# Reading the ThiS Surface Through a Nanobody's Loops

The target is ThiS, a small bacterial sulfur carrier protein. The binder is a nanobody of 126 residues, a single antibody domain that meets its target mainly through three loops, CDR1, CDR2 and CDR3. Residues are numbered sequentially along each chain, so antibody numbering schemes do not apply.

Target, ThiS: MPTLVLNGEPHPFTPGTTVGALVASLGLDPRQVAVERNREIVPRATYDQTELVDGDRLEVVTFVGGG

Binder, starting design: QVQLQESGGGLVQAGGSLRLSCAASGGASRLGAMAWFRQAPGKAREFAAGIDFIDETIDYEDSVKGRFTISRDNAKNTMYLQMNSLKPEDTAVYYCAARDMRGGGILTDPDEVDYWGKGTQVTVSS

The predicted pose of the binder on its target:
Amino acid sequence: MPTLVLNGEPHPFTPGTTVGALVASLGLDPRQVAVERNREIVPRATYDQTELVDGDRLEVVTFVGGG
Amino acid sequence: QVQLQESGGGLVQAGGSLRLSCAASGGASRLGAMAWFRQAPGKAREFAAGIDFIDETIDYEDSVKGRFTISRDNAKNTMYLQMNSLKPEDTAVYYCAARDMRGGGILTDPDEVDYWGKGTQVTVSS
């Protein structure tokens, strides 16, 4: 089973999973988060087209107060 | 630890052009937004142009629309401001500003800025 590093912790995932699906699986609203993948910001518009790859390093940050 | 370094300021005649650069280092890949602010003599520091990297939007203060173009080079974590058709009113210290990946939208409020550069002087002579 492929595995990414999510906020510093191993996180197994199903092949074909997108960034958008990951955010939803965490119970988070995609309008309330920012995602960095492999040290690059993932634009929100691309969440559903950005497939996770074994060994990806993700940081997911939840906004507080909308900034 | 994020550090912002502006360059490209100087003296130019009205109608001329300048290109400002802001190089970000020290963890800059986690910045969610960057912007240029400017401070004219005797005035408050005010938003001029900004990029939000999360929603991929750009906005400008009205007086610079059509004359200024903001852009960035993702590979170098460098933001640029191309300033064309410069006017004496554009004379100011221009500051690079950035916000961590914790807020959304264009960085227009100086109170939301996490990191400031030291500024670069732009002087437009008539």

The structures and the binding outcomes below all come from computation; nothing was measured.

The site on ThiS mixes greasy and charged residues. A34, I41, V61, F63 and V64 offer hydrophobic surface, P43 adds a small nonpolar patch, and E36, E59, R39 and R44 bring charge.

In the starting design, CDR1 contributes R30, which forms salt bridges with the target's E36 and E59. In CDR2, I54 rests against A34 and F63 and makes a backbone-to-backbone hydrogen bond with R44, D55 forms a salt bridge with R44, and E56 lies against P43. In CDR3, M101 sits among A34, E36, I41 and V61.

Each trial changes one or two binder residues in the best design so far, called the reference. A variant replaces the reference only if it is predicted to bind more tightly.

## Trial 1: E56G + R102H

This trial combines two substitutions, E56G in CDR2 and R102H in CDR3. Predicted affinity decreases sharply, and the reference stays as it was. In the reference, E56 lies against the target's P43, while R102 only grazes V61 and F63. With both changed, the model gives no dependable placement for either residue. Glycine has no side chain to cover P43, which may contribute, but the pair was tested together and the loss cannot be assigned to one of them.

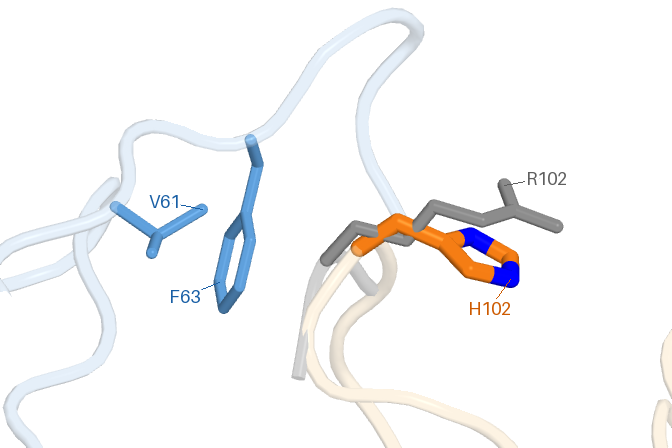
R102H, with the old side chain in gray, the new one in orange and the target's V61 and F63 in blue. Throughout, dashed lines are the polar contacts of just the one model drawn; only those that persist from model to model count as bonds in the text.

## Trial 2: S29W + M101V

Here S29W in CDR1 is joined by M101V in CDR3. The pair is predicted to bind much more weakly, so neither change is kept. S29 lightly touches the target's E36, R39 and I41, whereas M101 is a central contact, lying against A34, E36, I41 and V61. Neither new residue is placed reliably. Valine is shorter than methionine and probably fills that pocket less well, though the bulky tryptophan could be equally to blame.

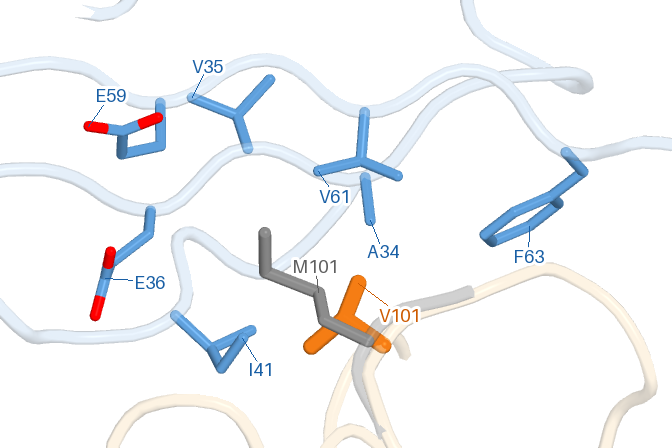
M101V, laid onto the earlier design's pose, with the target's A34, V35, E36, I41, E59, V61 and F63.

## Trial 3: G104P

G104P puts a rigid proline into CDR3. The result is a predicted loss of plain size, and the reference is unchanged. G104 makes only slight contact with the target's F63, and the model cannot place P104 with any certainty. Proline restricts the backbone far more than glycine does, so the loop may no longer settle as before.

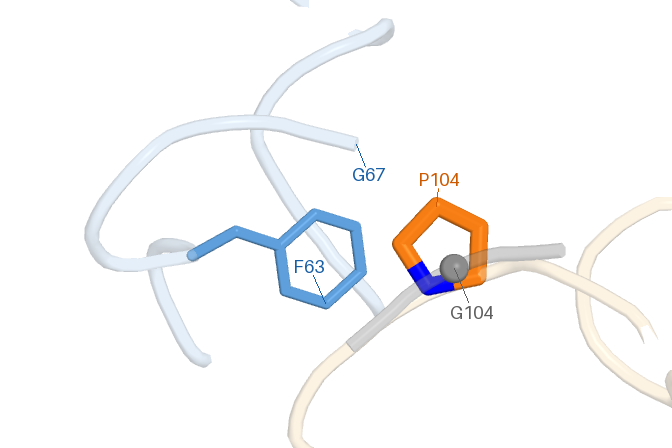
G104P, with the target's F63 and G67.

## Trial 4: G103L

One position earlier in CDR3, G103L adds a branched, greasy side chain. It is predicted to bind more weakly, by a clear margin, and is not carried forward. G103 just reaches the target's F63. Although leucine could in principle add hydrophobic contact, its position in the model is uncertain, and the contacts do not explain the loss.

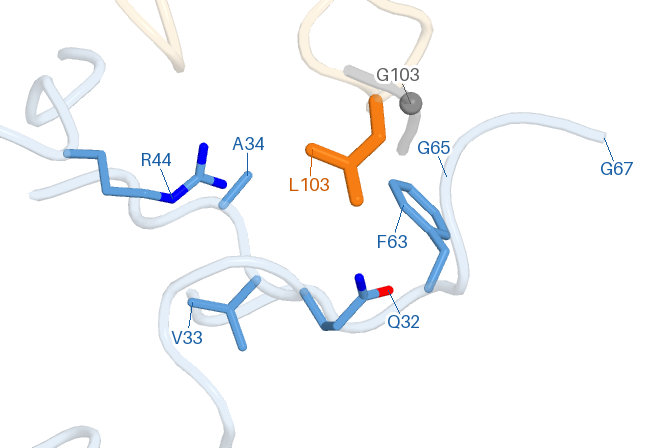
G103L, with the target's Q32, V33, A34, R44, F63, G65 and G67.

## Trial 5: D55S

D55S replaces an acidic CDR2 side chain with a small, neutral one. Predicted affinity falls by a large amount, and D55 stays. In the reference, D55 forms a salt bridge with the target's R44. Serine is polar but carries no charge, so it cannot replace that bridge, which is the likely reason for the loss. The model does not place S55 reliably.

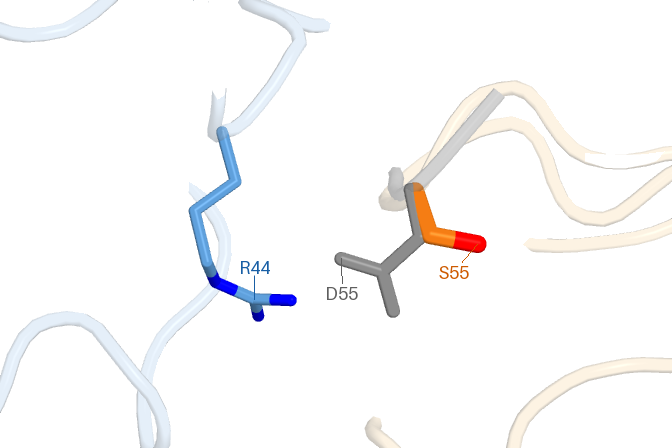
D55S, laid onto the earlier design's pose, with the target's R44.

## Trial 6: R102Y

R102Y exchanges a charged CDR3 side chain for an aromatic one. Predicted affinity is essentially unchanged, and the reference keeps R102. Arginine only skims the target's V61 and F63, while the tyrosine lies more firmly against V61. That extra contact brings no predicted benefit, a reminder that a closer fit at one residue need not improve the whole interface.

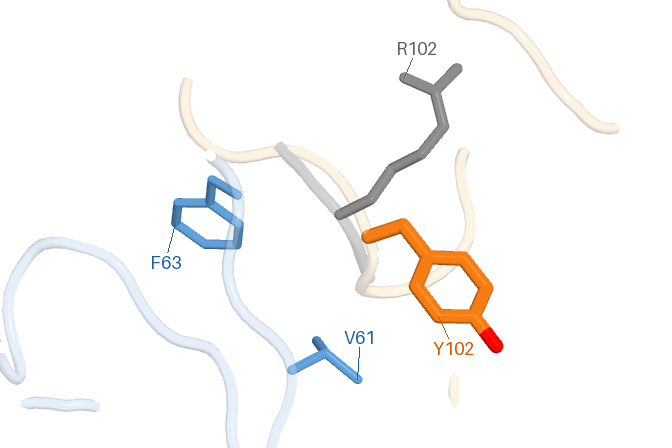
R102Y, with the target's V61 and F63.

## Trial 7: S29G

S29G removes a small polar side chain from CDR1. This variant shows a predicted gain and becomes the new reference, so G29 is carried forward. Direct contact changes little: S29 lightly touched the target's E36, R39 and I41, and G29 touches the same residues plus E40. Elsewhere, R102 gains a backbone-to-backbone hydrogen bond with V64. Glycine's flexibility may let the loops settle better, but the contacts do not prove that link.

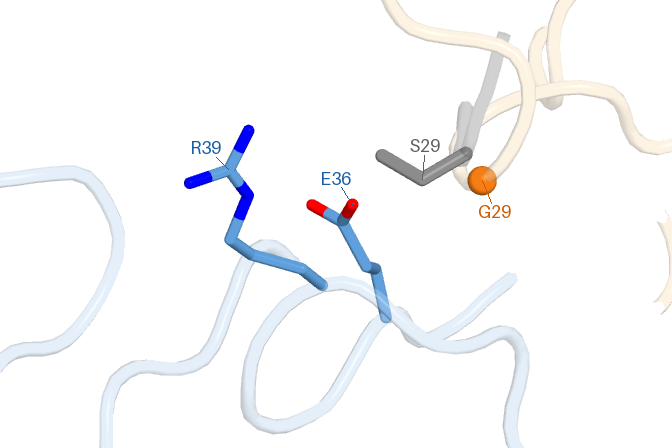
S29G, with the target's E36 and R39.

## Trial 8: I54S

In CDR2, I54S swaps a greasy side chain for a small polar one. The variant is predicted to bind far more weakly, and I54 remains. Isoleucine rests against the target's A34 and F63, and its backbone hydrogen-bonds to the backbone of R44. Serine offers much less hydrophobic surface to A34 and F63, which plausibly accounts for the loss. No trustworthy placement is predicted for S54.

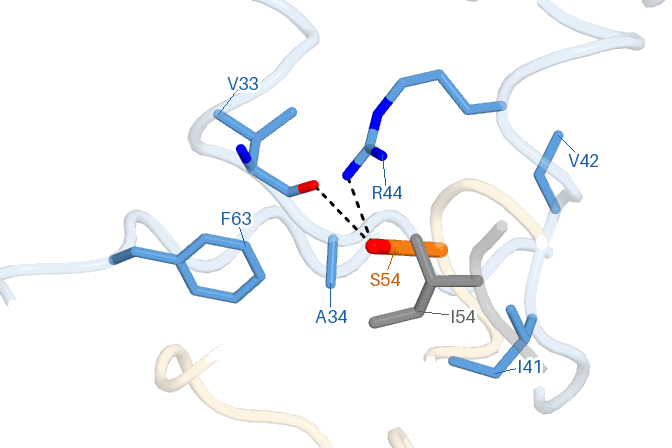
I54S, with the target's V33, A34, I41, V42, R44 and F63.

## Trial 9: G105S

G105S adds a small hydroxyl-bearing side chain in CDR3. Predicted affinity decreases clearly, and the reference does not change. G105 has no steady contact with the target, so no lost interaction can explain the result, and the placement of S105 is uncertain. Glycine's backbone freedom may matter to the shape of this loop.

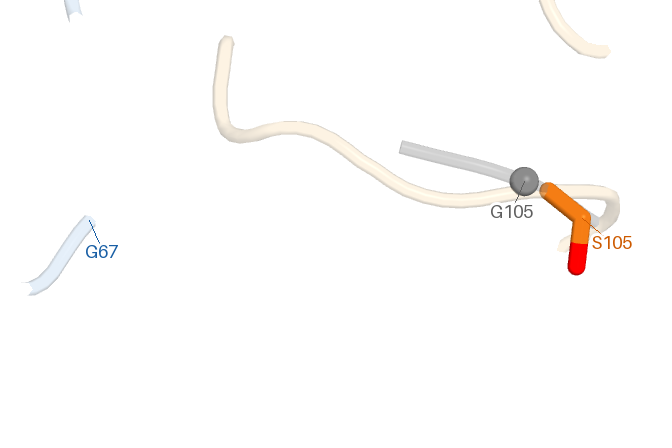
G105S, with the target's G67.

## Trial 10: G103Y

G103Y places a large aromatic side chain in CDR3. There is a large predicted gain, and Y103 joins G29 in the new reference. G103 had only glanced against the target's F63, whereas Y103 lies against V64. F53 in CDR2 also picks up contact with I41. There are costs: R30 loses its salt bridge with E36, and M101 loses its contact with V35. The broad aromatic ring probably covers greasy surface that glycine left open.

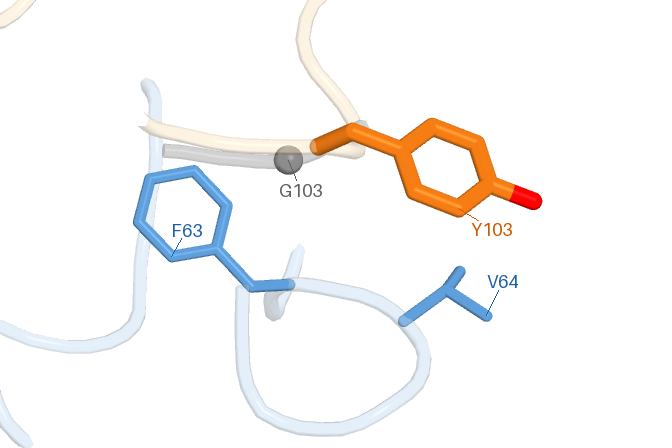
G103Y, with the target's F63 and V64.

## Trial 11: R102I + Y103V

Two neighboring CDR3 residues change together, R102I and Y103V. The pair is predicted to bind more weakly, a plain loss, and both original residues stay. I102 keeps what R102 had, namely contact with the target's V64 and a backbone-to-backbone hydrogen bond with it. At 103, the tyrosine's contact with V64 disappears, and V103 makes only a slight touch on F63. Valine's smaller size is a likely factor, though the paired test does not isolate it.

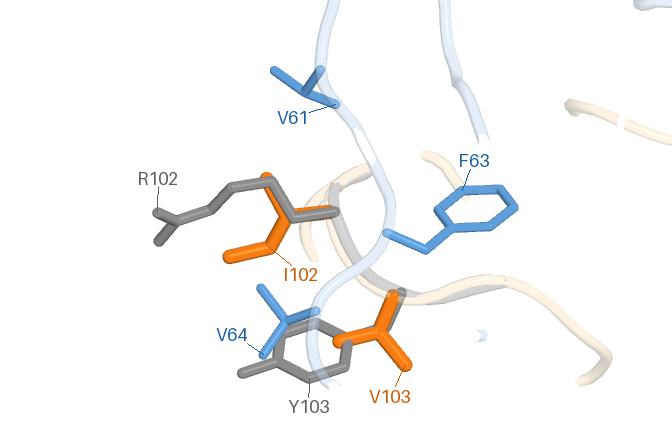
R102I and Y103V, with the target's V61, F63 and V64.

## Trial 12: E56M

E56M turns an acidic CDR2 residue into a longer, uncharged one. The predicted outcome is a clear loss, so E56 is retained. Both side chains lie against the target's P43, and M101 even regains contact with V35. The listed contacts therefore do not explain the drop. The lost negative charge is one possible cause.

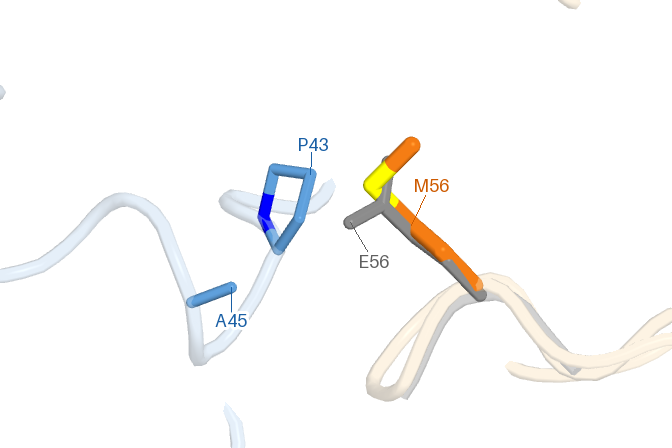
E56M, with the target's P43 and A45.

## Trial 13: G29D

G29D introduces a negative charge into CDR1. Predicted affinity drops severely, and G29 stays in the reference. Glycine sits lightly against the target's E36, R39 and I41, and the aspartate has no dependable placement there. Repulsion from the acidic E36 is a plausible reason, even with the basic R39 close by.

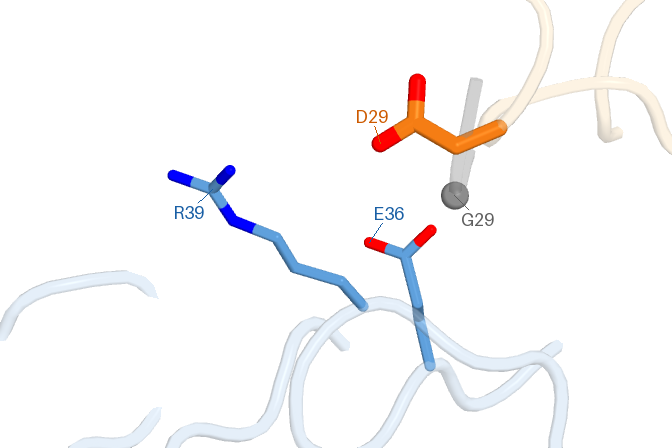
G29D, with the target's E36 and R39.

## Trial 14: T108D

T108D adds an acidic residue toward the end of CDR3. Predicted binding barely moves, and the reference keeps T108. Neither threonine nor aspartate makes steady contact with the target. That absence of contact fits the flat result.

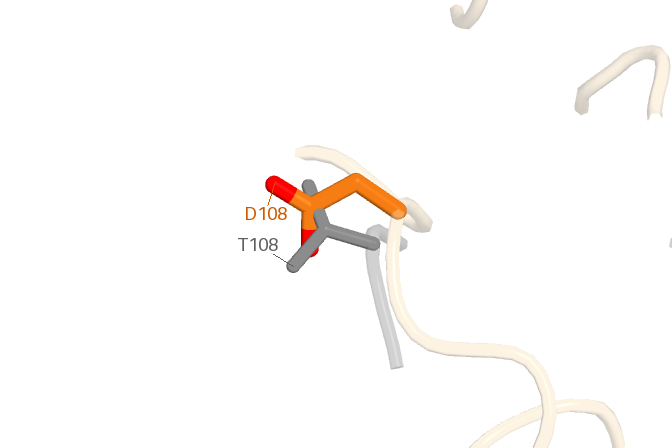
T108D, with no target residue close enough to be drawn.

## Trial 15: G27E + G104P

This trial pairs G27E in CDR1 with G104P in CDR3. Together they are predicted to bind more tightly, a plain gain, and both enter the new reference. Residue 27 has no steady contact with the target before or after the change. At 104, glycine's slight touch on the target's F63 becomes firmer contact from proline. That nonpolar contact may help, but no trial separates the two substitutions. G104P alone was a predicted loss in the starting design, which lacked G29 and Y103, so its effect may depend on its surroundings.

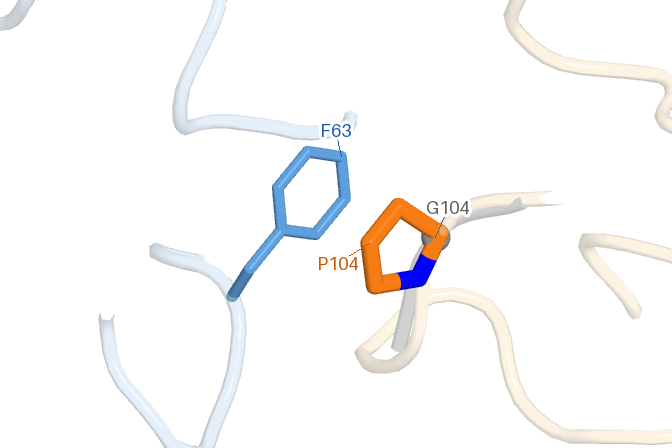
G104P, with the target's F63.

## Trial 16: R30L

R30L replaces a positively charged CDR1 side chain with a greasy one. The variant is predicted to bind much more weakly, and R30 is kept. In the current reference, R30 lightly touches the target's E36, I41, E59 and V61; L30 retains only a slight touch on E36. M101 also loses its contact with E59. Losing a positive charge beside two acidic residues is the likeliest explanation.

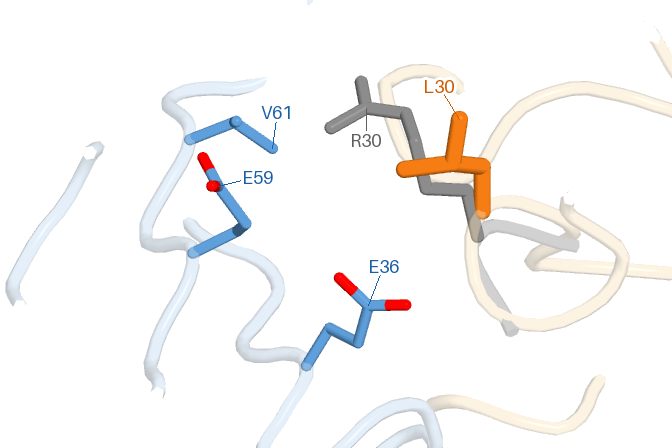
R30L, with the target's E36, E59 and V61.

## Trial 17: G29Y

G29Y puts a large aromatic residue into CDR1. It leaves predicted affinity about where it was, so G29 remains. Glycine only brushes the target's E36, R39, E40 and I41, while tyrosine lies firmly against E36 and R39. The added contact appears to earn nothing overall, and the contacts do not show what offsets it.

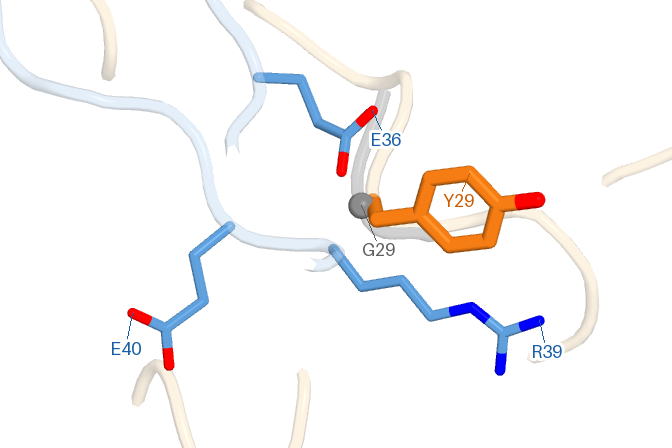
G29Y, with the target's E36, R39 and E40.

## The final design

The best design is the reference set in Trial 15. It carries four changes from the start, G27E, S29G, G103Y and G104P, and its predicted gain over the starting design is large.

Final design: QVQLQESGGGLVQAGGSLRLSCAASGEAGRLGAMAWFRQAPGKAREFAAGIDFIDETIDYEDSVKGRFTISRDNAKNTMYLQMNSLKPEDTAVYYCAARDMRYPGILTDPDEVDYWGKGTQVTVSS

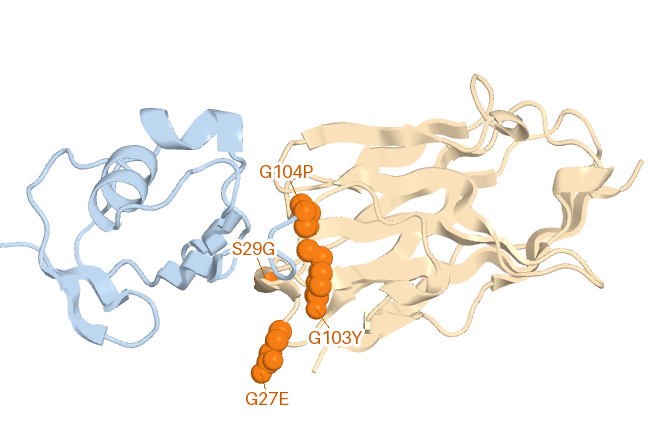
The whole final complex, with the target in pale blue, the binder in pale orange and the side chains that differ from the start as orange spheres.

## What ThiS wants from a binder

The predictions favor a CDR2 that pairs grease with charge. Position 54 calls for a hydrophobic side chain against the target's A34 and F63, and position 55 for an acid facing R44; serine is costly at either. Glutamate is the best residue tried at 56, beside P43, although its contacts do not show why.

In CDR3, M101 sits at the center of the interface, touching A34, E36, I41, E59 and V61 in the final design. Keeping it is the cautious choice, since valine was tested only alongside another change. Position 103 favors a tyrosine against V64; leucine did poorly in an earlier background, and valine did poorly as part of a pair. Position 102 is more tolerant, with tyrosine matching arginine in the starting design. Proline at 104 is favored only in the later background and together with G27E, so its own share is unknown. G105 is best left alone, even without a steady contact.

In CDR1, the predictions favor a positive charge at 30, near the acidic E36 and E59. Position 29 favors a small glycine, accepts tyrosine without benefit, and should not carry an acid.

The broader lesson is to match charge with opposite charge, cover the greasy patches with side chains that fit, and not to assume that more contact means tighter predicted binding.